Shaping a nanobody against an AtuA-like ferredoxin-fold protein

The surface this nanobody covers is mostly beta strand, with a helical patch alongside. It belongs to a bacterial AtuA-like ferredoxin-fold domain-containing protein, and it mixes positively charged side chains with polar and hydrophobic ones.

Target sequence: MLLHDIAHCRAGDKGDTSTLSLFPHRDEDYDLLVREVTADRVREHLAVRGEVRRWELPNLRALQFTCHRALEGGVTTSLALDTHGKTLSSRLLAMRL

Starting nanobody: QVQLQESGGGLVQAGGSLRLSCAASRSGSSILFMNWYRQPPGMQRELVATIFDDGGTYYADSVKGRFTISRDRARNTVYLQMNSLKPEDTGVYYCNAIALSYRTGGIEDYWGQGTQVTVSS

Co-folded model of the target and the binder:
């Protein structure tokens, strides 16, 4: 089962931090997302070099992530798009649960 | 820190329209997205609409096609245009912001005081 089968996701950038907001398609899948989509899995799946933190937003039935980008060679690279035009959110949604 | 001030609520006849405003001011935080919630009499708060930083929107099924959320970035203000109002839309409408704190690097949520909307038959 892929994450996009049960959830949608929005990505953003604020300074050196990429943000991901993850929402279940159905309210009853929120607890599954809480259990399965951990900060560690997100970090590994997206190959984030810096810290990934997760916040539960129960009023929205949403998970919020902050992903810190590593500065390499003095250049900051946005995680919003890869070289094939895929957004960070679409990359996250490809996670196999 | 984020401070939110709602305005535009009131009494309106069924079928009428109202426009709610939520003015935001911030210090030390960056807003990721903003929401409108409502609390009908004797019920729990429920999400009405969301606007993301990239301009994307979501609406609860009960308001889809009747309500429009929008933003004026220059004024740091989010709007909720409510058309074809029904008595079921009666409640206190709250503005909510989810923000990234520069100080802590953490995610915080902020709420306005609420504005009353009453739709009479």
């Amino acid at each position: 089962m892929l994450l996009h089968d049960i959830a949608h996701c929005r990505a953003g950038d604020k300074g050196d931090t990429s943000t991901l907001s993850l929402f279940p398609h159905r309210d009853e899948d929120y607890d599954l997302l809480v259990r399965e989509v951990t900060a560690d899995r997100v970090r590994e799946h997206l190959a984030v070099r810096g810290e990934v933190r997760r916040w539960e937003l129960p009023n929205l039935r949403a998970l919020q992530f902050t992903c810190h980008r590593a500065l390499e060679g003095g250049v900051t690279t946005s995680l919003a798009l890869d070289t094939h035009g895929k957004t960070l959110s679409s990359r996250l949604l490809a996670m196999r649960l | 820190q984020v401070q939110l001030q709602e305005s535009g609520g009131g009494l309106v006849q069924a079928g009428g329209s109202l426009r709610l405003s939520c003015a935001a001011s911030r210090s030390g935080s960056s807003i990721l997205f903003m929401n409108w919630y409502r609390q009908p009499p004797g019920m729990q708060r429920e999400l009405v609409a969301t606007i993301f930083d990239d301009g994307g929107t979501y609406y609860a099924d009960s308001v889809k096609g009747r309500f429009t959320i929008s933003r004026d970035r220059a004024r740091n203000t989010v709007y909720l245009q409510m058309n074809s109002l029904k008595p079921e839309d009666t409640g206190v409408y709250y503005c909510n912001a989810i923000a990234l704190s520069y100080r802590t690097g953490g995610i915080e949520d902020y709420w306005g005081q609420g504005t009353q909307v009453t739709v009479s038959s």

Nothing here is measured: the structures are computed, and every binding outcome is inferred from them. Numbering is sequential along each chain, not by an antibody scheme. Substitutions are always in the binder, and each trial starts from the parent, the best design so far.

1. What happens with Leu32 to Phe and Ile107 to Val? In CDR1, Leu32 lies against target Lys14, Thr19 and Gln64; in CDR3, Ile107 meets target Trp55, Gln64 and Thr66. Prediction: The pair is expected to hurt greatly. The variant cannot be placed reliably on the target, so contacts offer no explanation.

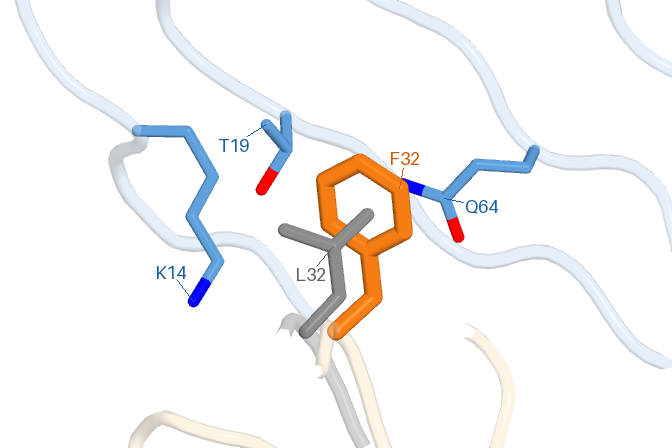
Leu32 to Phe beside target Lys14, Thr19 and Gln64, with the old side chain gray, the new one orange and target residues blue. Throughout, dashed lines are the polar contacts of just the one model drawn; the text counts only contacts that most of the models share.

2. What about Tyr58 to Asn with Gly106 to Asp? Tyr58 rests on target His8, while Gly106 grazes target Arg53 and Trp55. Prediction: Predicted affinity is higher, and this becomes the parent. Asp106 forms a salt bridge with target Arg53, while Asn58 has no lasting contact. The new charge pair probably outweighs the lost packing.

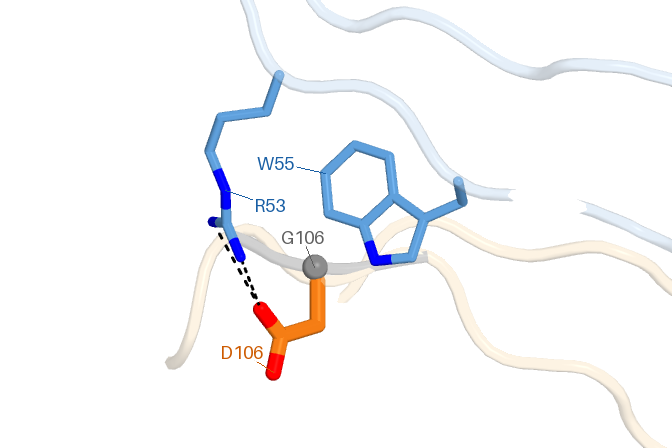
Gly106 to Asp beside target Arg53 and Trp55.

3. How do Ser30 to Asn and Gly105 to Gln fare? Ser30 hydrogen-bonds to target Lys14; Gly105 skims target Arg53 and Trp55. Prediction: The variant is predicted to bind far worse. Backbone hydrogen bonds link Gln105 to target Arg53 and binder Ile31 to target Lys14, but binder Asn30 and Leu100 leave that lysine. Lost packing on target Phe23 and Leu57 may add to the cost.

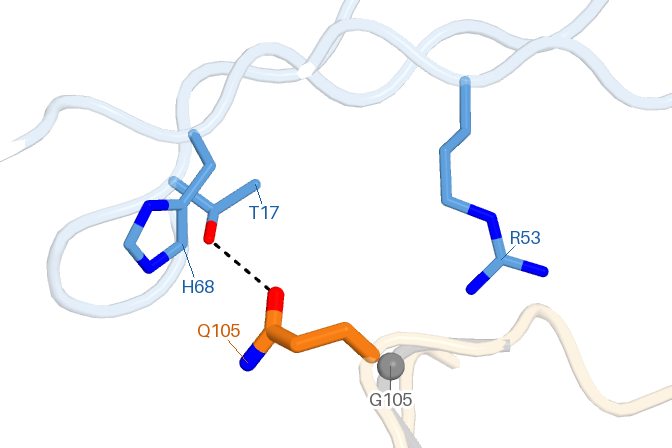
Gly105 to Gln near target Thr17, Arg53 and His68.

4. What if Leu32 to Phe accompanies Gly105 to Ser? Leu32 touches target Lys14, Thr19 and Gln64; Gly105 hardly reaches the target. Prediction: Predicted affinity is lower. Phe32 trades target Lys14 for Thr66, and Ser105 gains a backbone hydrogen bond to target Arg53. Binder Ser30 and Tyr37 lose hydrogen bonds, perhaps because the ring displaces its surroundings.

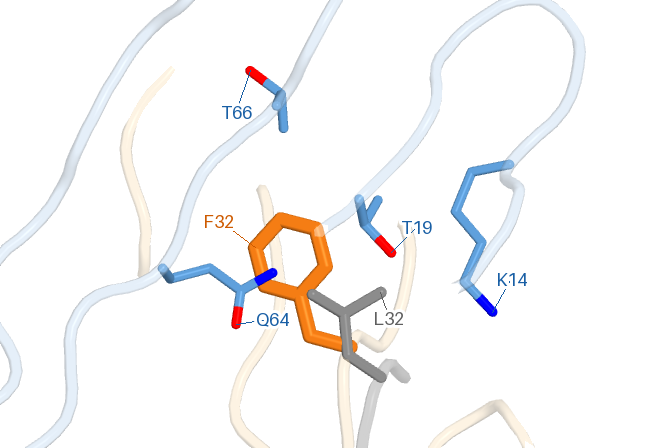
Leu32 to Phe among target Lys14, Thr19, Gln64 and Thr66.

5. What follows from Gly105 to Asn and Ile107 to Val? Gly105 brushes target Arg53 and Trp55; Ile107 covers target Trp55, Gln64 and Thr66. Prediction: These are expected to hurt badly. Asn105 makes a backbone hydrogen bond to target Arg53, but the shorter Val107 loses target Thr66, which may leave a gap.

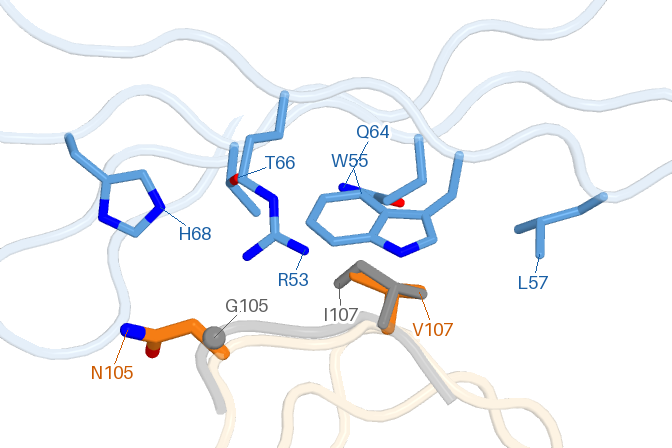
Ile107 to Val and Gly105 to Asn near target Arg53, Trp55, Gln64 and Thr66.

6. How about Gly105 to Thr with Asp109 to Gln? Gly105 only skims target Arg53 and Trp55, as Asp109 does target Asn59. Prediction: The pair is expected to help, and both are carried forward. Thr105 settles against target His68, while binder Gln109 and Tyr37 gain hydrogen bonds to target Asn59. Either substitution could be responsible.

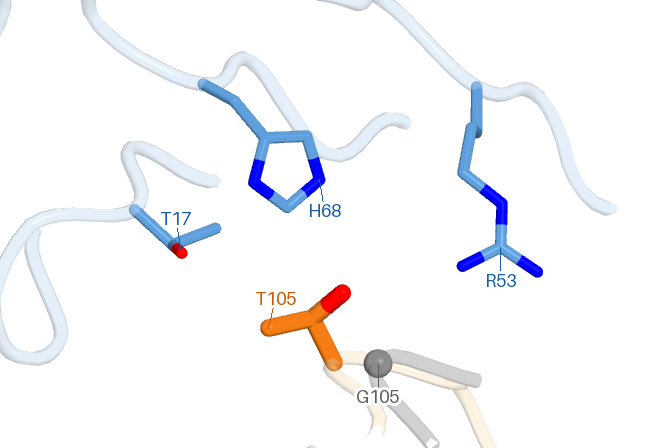
Gly105 to Thr near target Thr17, Arg53 and His68.

7. What do Ser30 to Lys, Asn35 to Thr and Asp54 to Leu do? Ser30 touches target Lys14, Asn35 grazes target Leu60, and Asp54 forms a salt bridge with target Arg10. Prediction: This design is predicted to bind worse. Lys30 hydrogen-bonds to the backbone of target Asp13, and Thr35 stays peripheral. Uncharged Leu54 cannot keep the salt bridge, a likely cost.

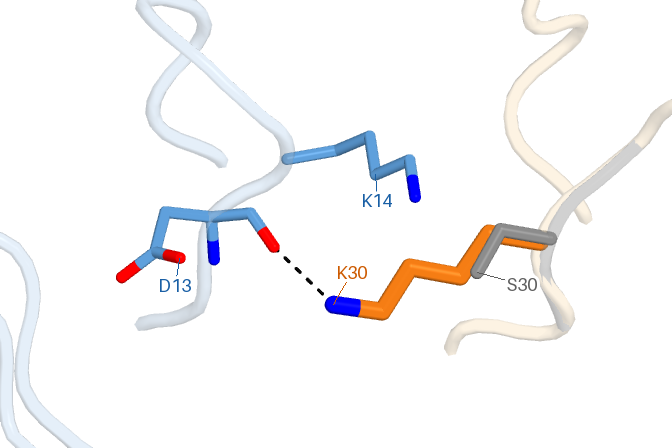
Ser30 to Lys beside target Asp13 and Lys14.

8. What comes of Asp53 to His, Gly56 to Trp and Leu100 to Tyr? Asp53 pairs with the charge of target Lys14, Gly56 brushes target Arg10, and Leu100 contacts target Lys14 and Thr17. Prediction: Predicted affinity is far lower. Trp56 leans on target Arg10 and Tyr100 on target Lys14 and Thr66, but the salt bridge disappears. The binder shifts, possibly from added bulk, and its Tyr37 stops hydrogen-bonding to target Asn59.

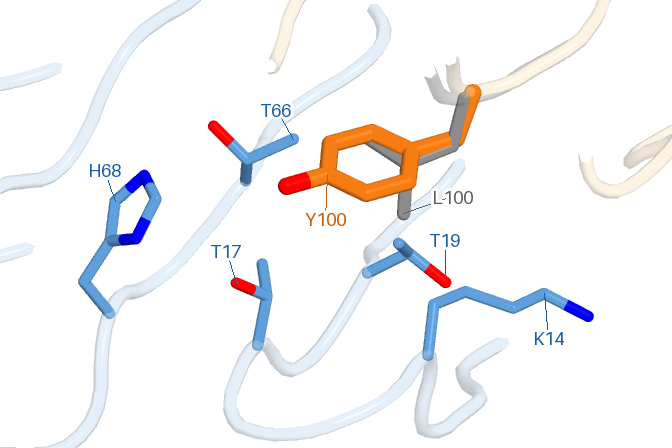
Leu100 to Tyr near target Lys14, Thr17 and Thr66.

9. What about Ile31 to Leu, Gly56 to Leu and Thr104 to Ser? The old residues lightly touch target Lys14, Arg10 and Arg53, respectively. Prediction: Together they are expected to hurt severely. No dependable complex emerges. The CDR2 loop may need glycine's backbone freedom, though contacts cannot show this.

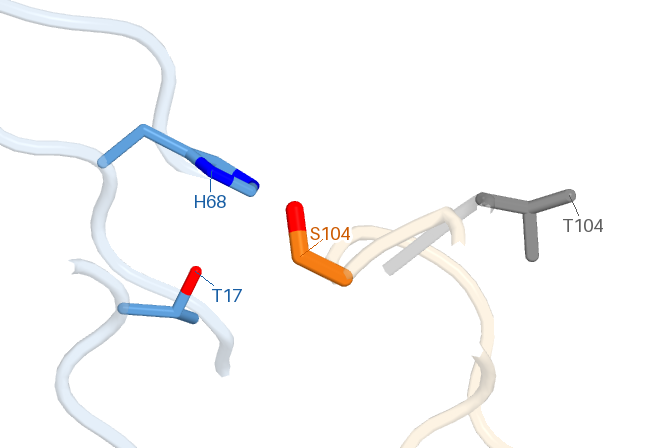
Thr104 to Ser, overlaid on the parent's pose, near target Thr17 and His68.

10. How do Asp54 to Trp and Thr105 to Leu fare? Asp54 pairs with target Arg10, and Thr105 rests on target His68. Prediction: The variant is predicted to bind much worse. Its placement is uncertain, but removing the acid opposite target Arg10 plausibly contributes.

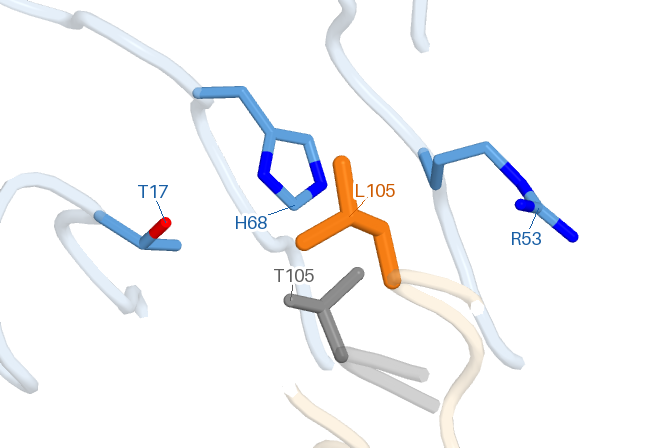
Thr105 to Leu near target Thr17, Arg53 and His68.

11. What happens with Phe52 to Tyr and Leu100 to Ser? Phe52 lies against target Arg10 and Phe23, and Leu100 against target Lys14 and Thr17. Prediction: Predicted affinity is much lower. The binding geometry is unresolved; making both packing residues more polar may be the cause.

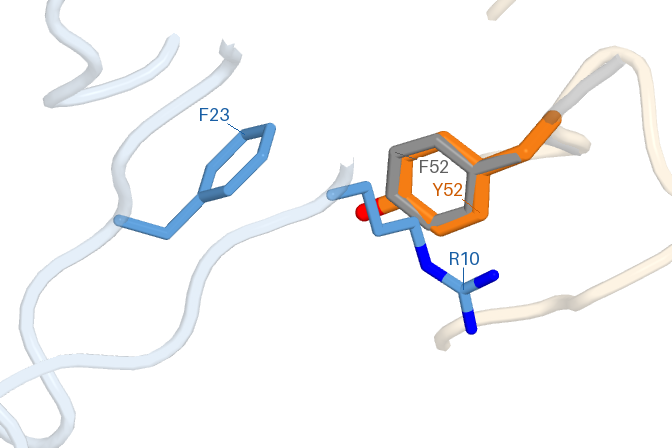
Phe52 to Tyr, overlaid on the parent's pose, beside target Arg10 and Phe23.

12. And Phe52 to Gln with Leu100 to Trp? Again, Phe52 starts on target Arg10 and Phe23, and Leu100 on target Lys14 and Thr17. Prediction: This pair is expected to hurt greatly. With no trustworthy pose, the missing ring at 52 and extra bulk at 100 are only suspects.

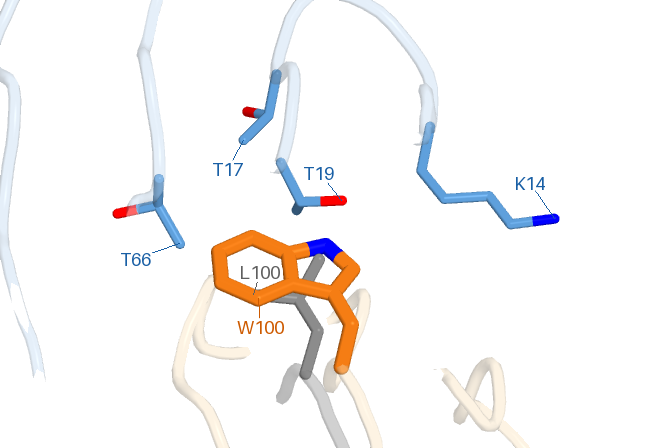
Leu100 to Trp near target Lys14, Thr17, Thr19 and Thr66.

13. What if Leu32 to Phe joins Asp106 to Ser? Leu32 meets target Lys14, Thr19 and Gln64; Asp106 bridges to target Arg53. Prediction: The design is predicted to bind far worse. It has no reliable placement, but serine cannot supply the negative charge, and the ring may crowd its site.

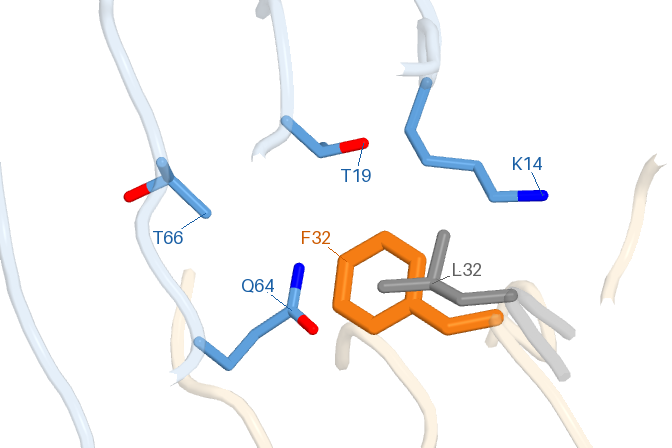
Leu32 to Phe beside target Lys14, Thr19, Gln64 and Thr66.

14. What do Phe52 to Tyr and Gln109 to Glu do? Phe52 contacts target Arg10 and Phe23; Gln109 hydrogen-bonds to target Asn59. Prediction: Predicted affinity is lower. Tyr52 keeps the same partners, but binder Glu109 and Tyr37 lose hydrogen bonding to target Asn59. That loss may explain the result, although the added hydroxyl could also matter.

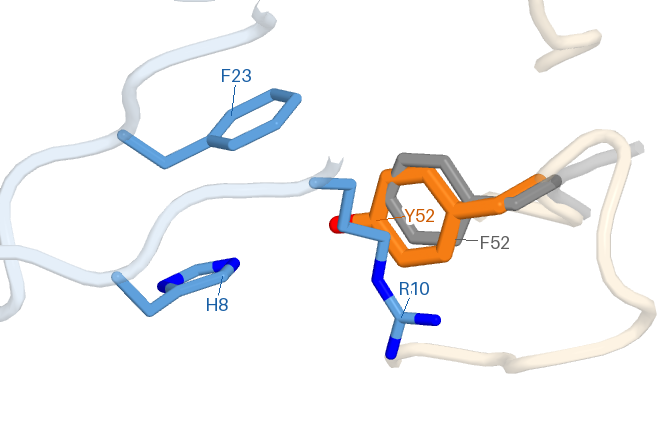
Phe52 to Tyr beside target His8, Arg10 and Phe23.

15. How about Asn35 to Arg with Thr104 to Asp? Asn35 just reaches target Leu60, and Thr104 target Arg53. Prediction: These are expected to hurt badly. The complex is too uncertain to read, though a long, charged arginine may sit poorly near the target's hydrophobic Leu60.

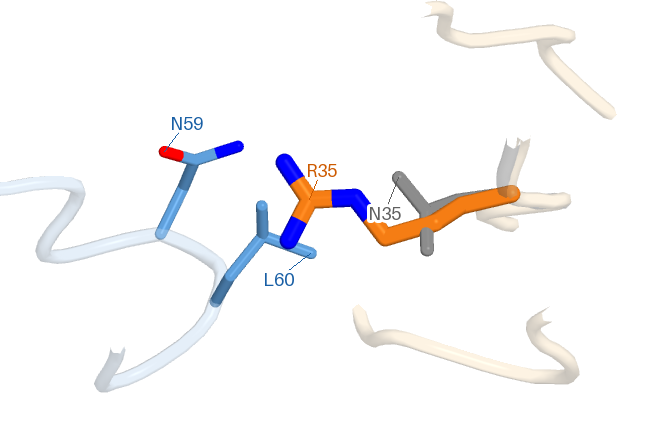
Asn35 to Arg, overlaid on the parent's pose, near target Asn59 and Leu60.

16. What follows from Ser30 to Pro and Leu32 to Asp? Both old residues touch target Lys14, and Leu32 also meets target Thr19 and Gln64. Prediction: Predicted affinity is far lower. No convincing pose appears. Proline may constrain the loop, and aspartate is costly to bury in leucine's place.

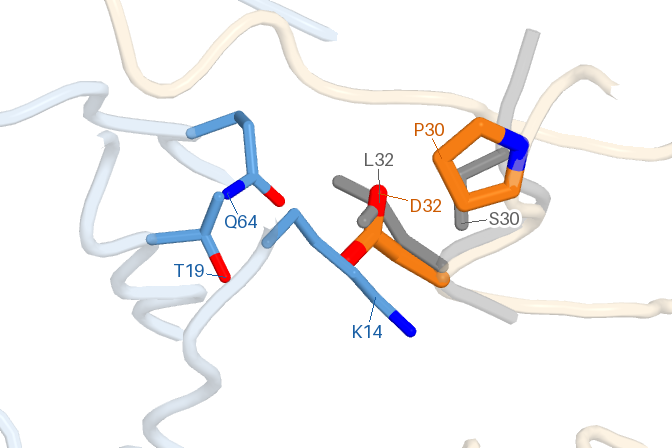
Leu32 to Asp and Ser30 to Pro, overlaid on the parent's pose, near target Lys14, Thr19 and Gln64.

17. What comes of Ser30 to Phe, Phe33 to Met and Tyr102 to Leu? Ser30 touches target Lys14, Phe33 covers target Phe23 and Leu60, and Tyr102 has no consistent partner. Prediction: The variant is predicted to bind better and becomes the parent. Met33 keeps the old ring's partners, while Phe30 and Leu102 press against target Lys14. Covering that lysine's hydrocarbon stem may offset the loss of its contacts with binder Leu32 and Asp53, including the salt bridge.

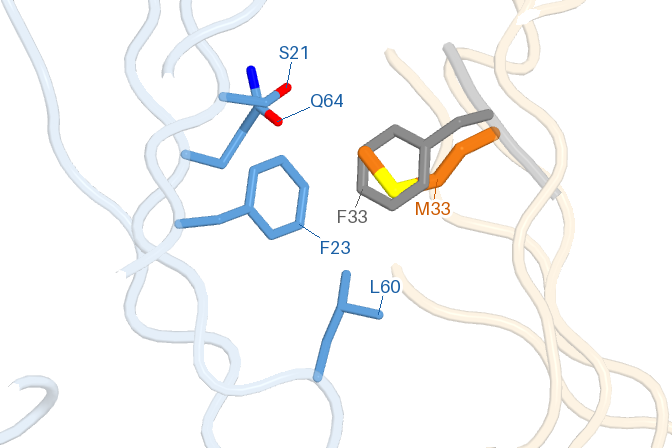
Phe33 to Met among target Ser21, Phe23, Leu60 and Gln64.

18. What happens with Leu32 to Phe and Gly56 to Ile? Leu32 now rests on target Thr19 and Gln64, and Gly56 grazes target Arg10. Prediction: The pair is expected to hurt greatly. Phe32 keeps those partners and Ile56 packs against target Arg10, so the contacts do not explain the drop.

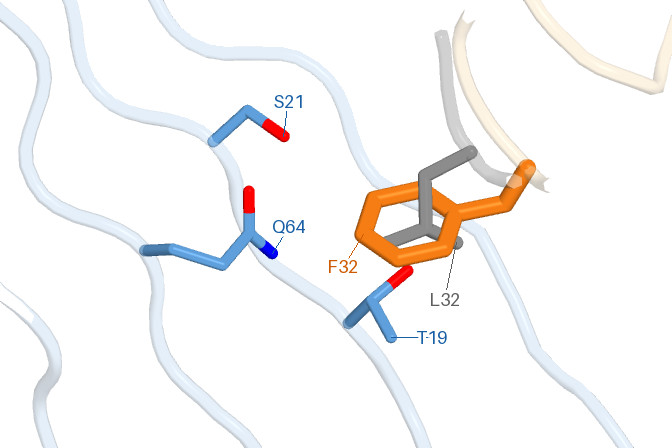
Leu32 to Phe beside target Thr19, Ser21 and Gln64.

The best design comes from trial 17, with a confidently modelled interface and far higher predicted affinity than the start. It carries Ser30 to Phe, Phe33 to Met, Tyr58 to Asn, Tyr102 to Leu, Gly105 to Thr, Gly106 to Asp and Asp109 to Gln.

Final nanobody: QVQLQESGGGLVQAGGSLRLSCAASRSGSFILMMNWYRQPPGMQRELVATIFDDGGTNYADSVKGRFTISRDRARNTVYLQMNSLKPEDTGVYYCNAIALSLRTTDIEQYWGQGTQVTVSS

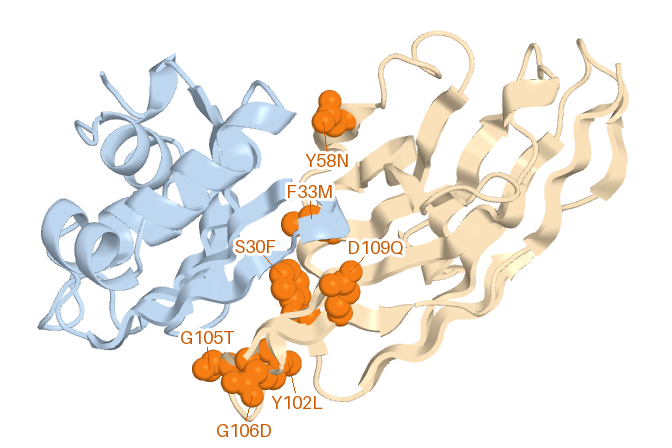
The final complex, with the target pale blue, the binder pale orange and side chains that differ from the start as orange spheres.

What does this target want from a binder? The predictions favor acids at binder positions 54 and 106, facing target Arg10 and Arg53, together with broad hydrophobic packing. Binder Phe30 and Leu102 cover target Lys14, while binder Met33 and Phe52 meet target Phe23. The binder's aliphatic Leu32, Ile98, Leu100 and Ile107 lie on the strands, and its framework Tyr37 and Leu47 hold target Asn59 and Leu60 in the helical patch.

The predictions disfavor designs that remove either acid, put Phe or Asp at 32, replace Gly56 with something bulky, exchange Phe52 or Leu100, or shorten Ile107. At position 105, threonine is the only replacement tried that appears in an improved design. Because every trial combines substitutions, these are patterns across variants, and none establishes the effect of a single residue.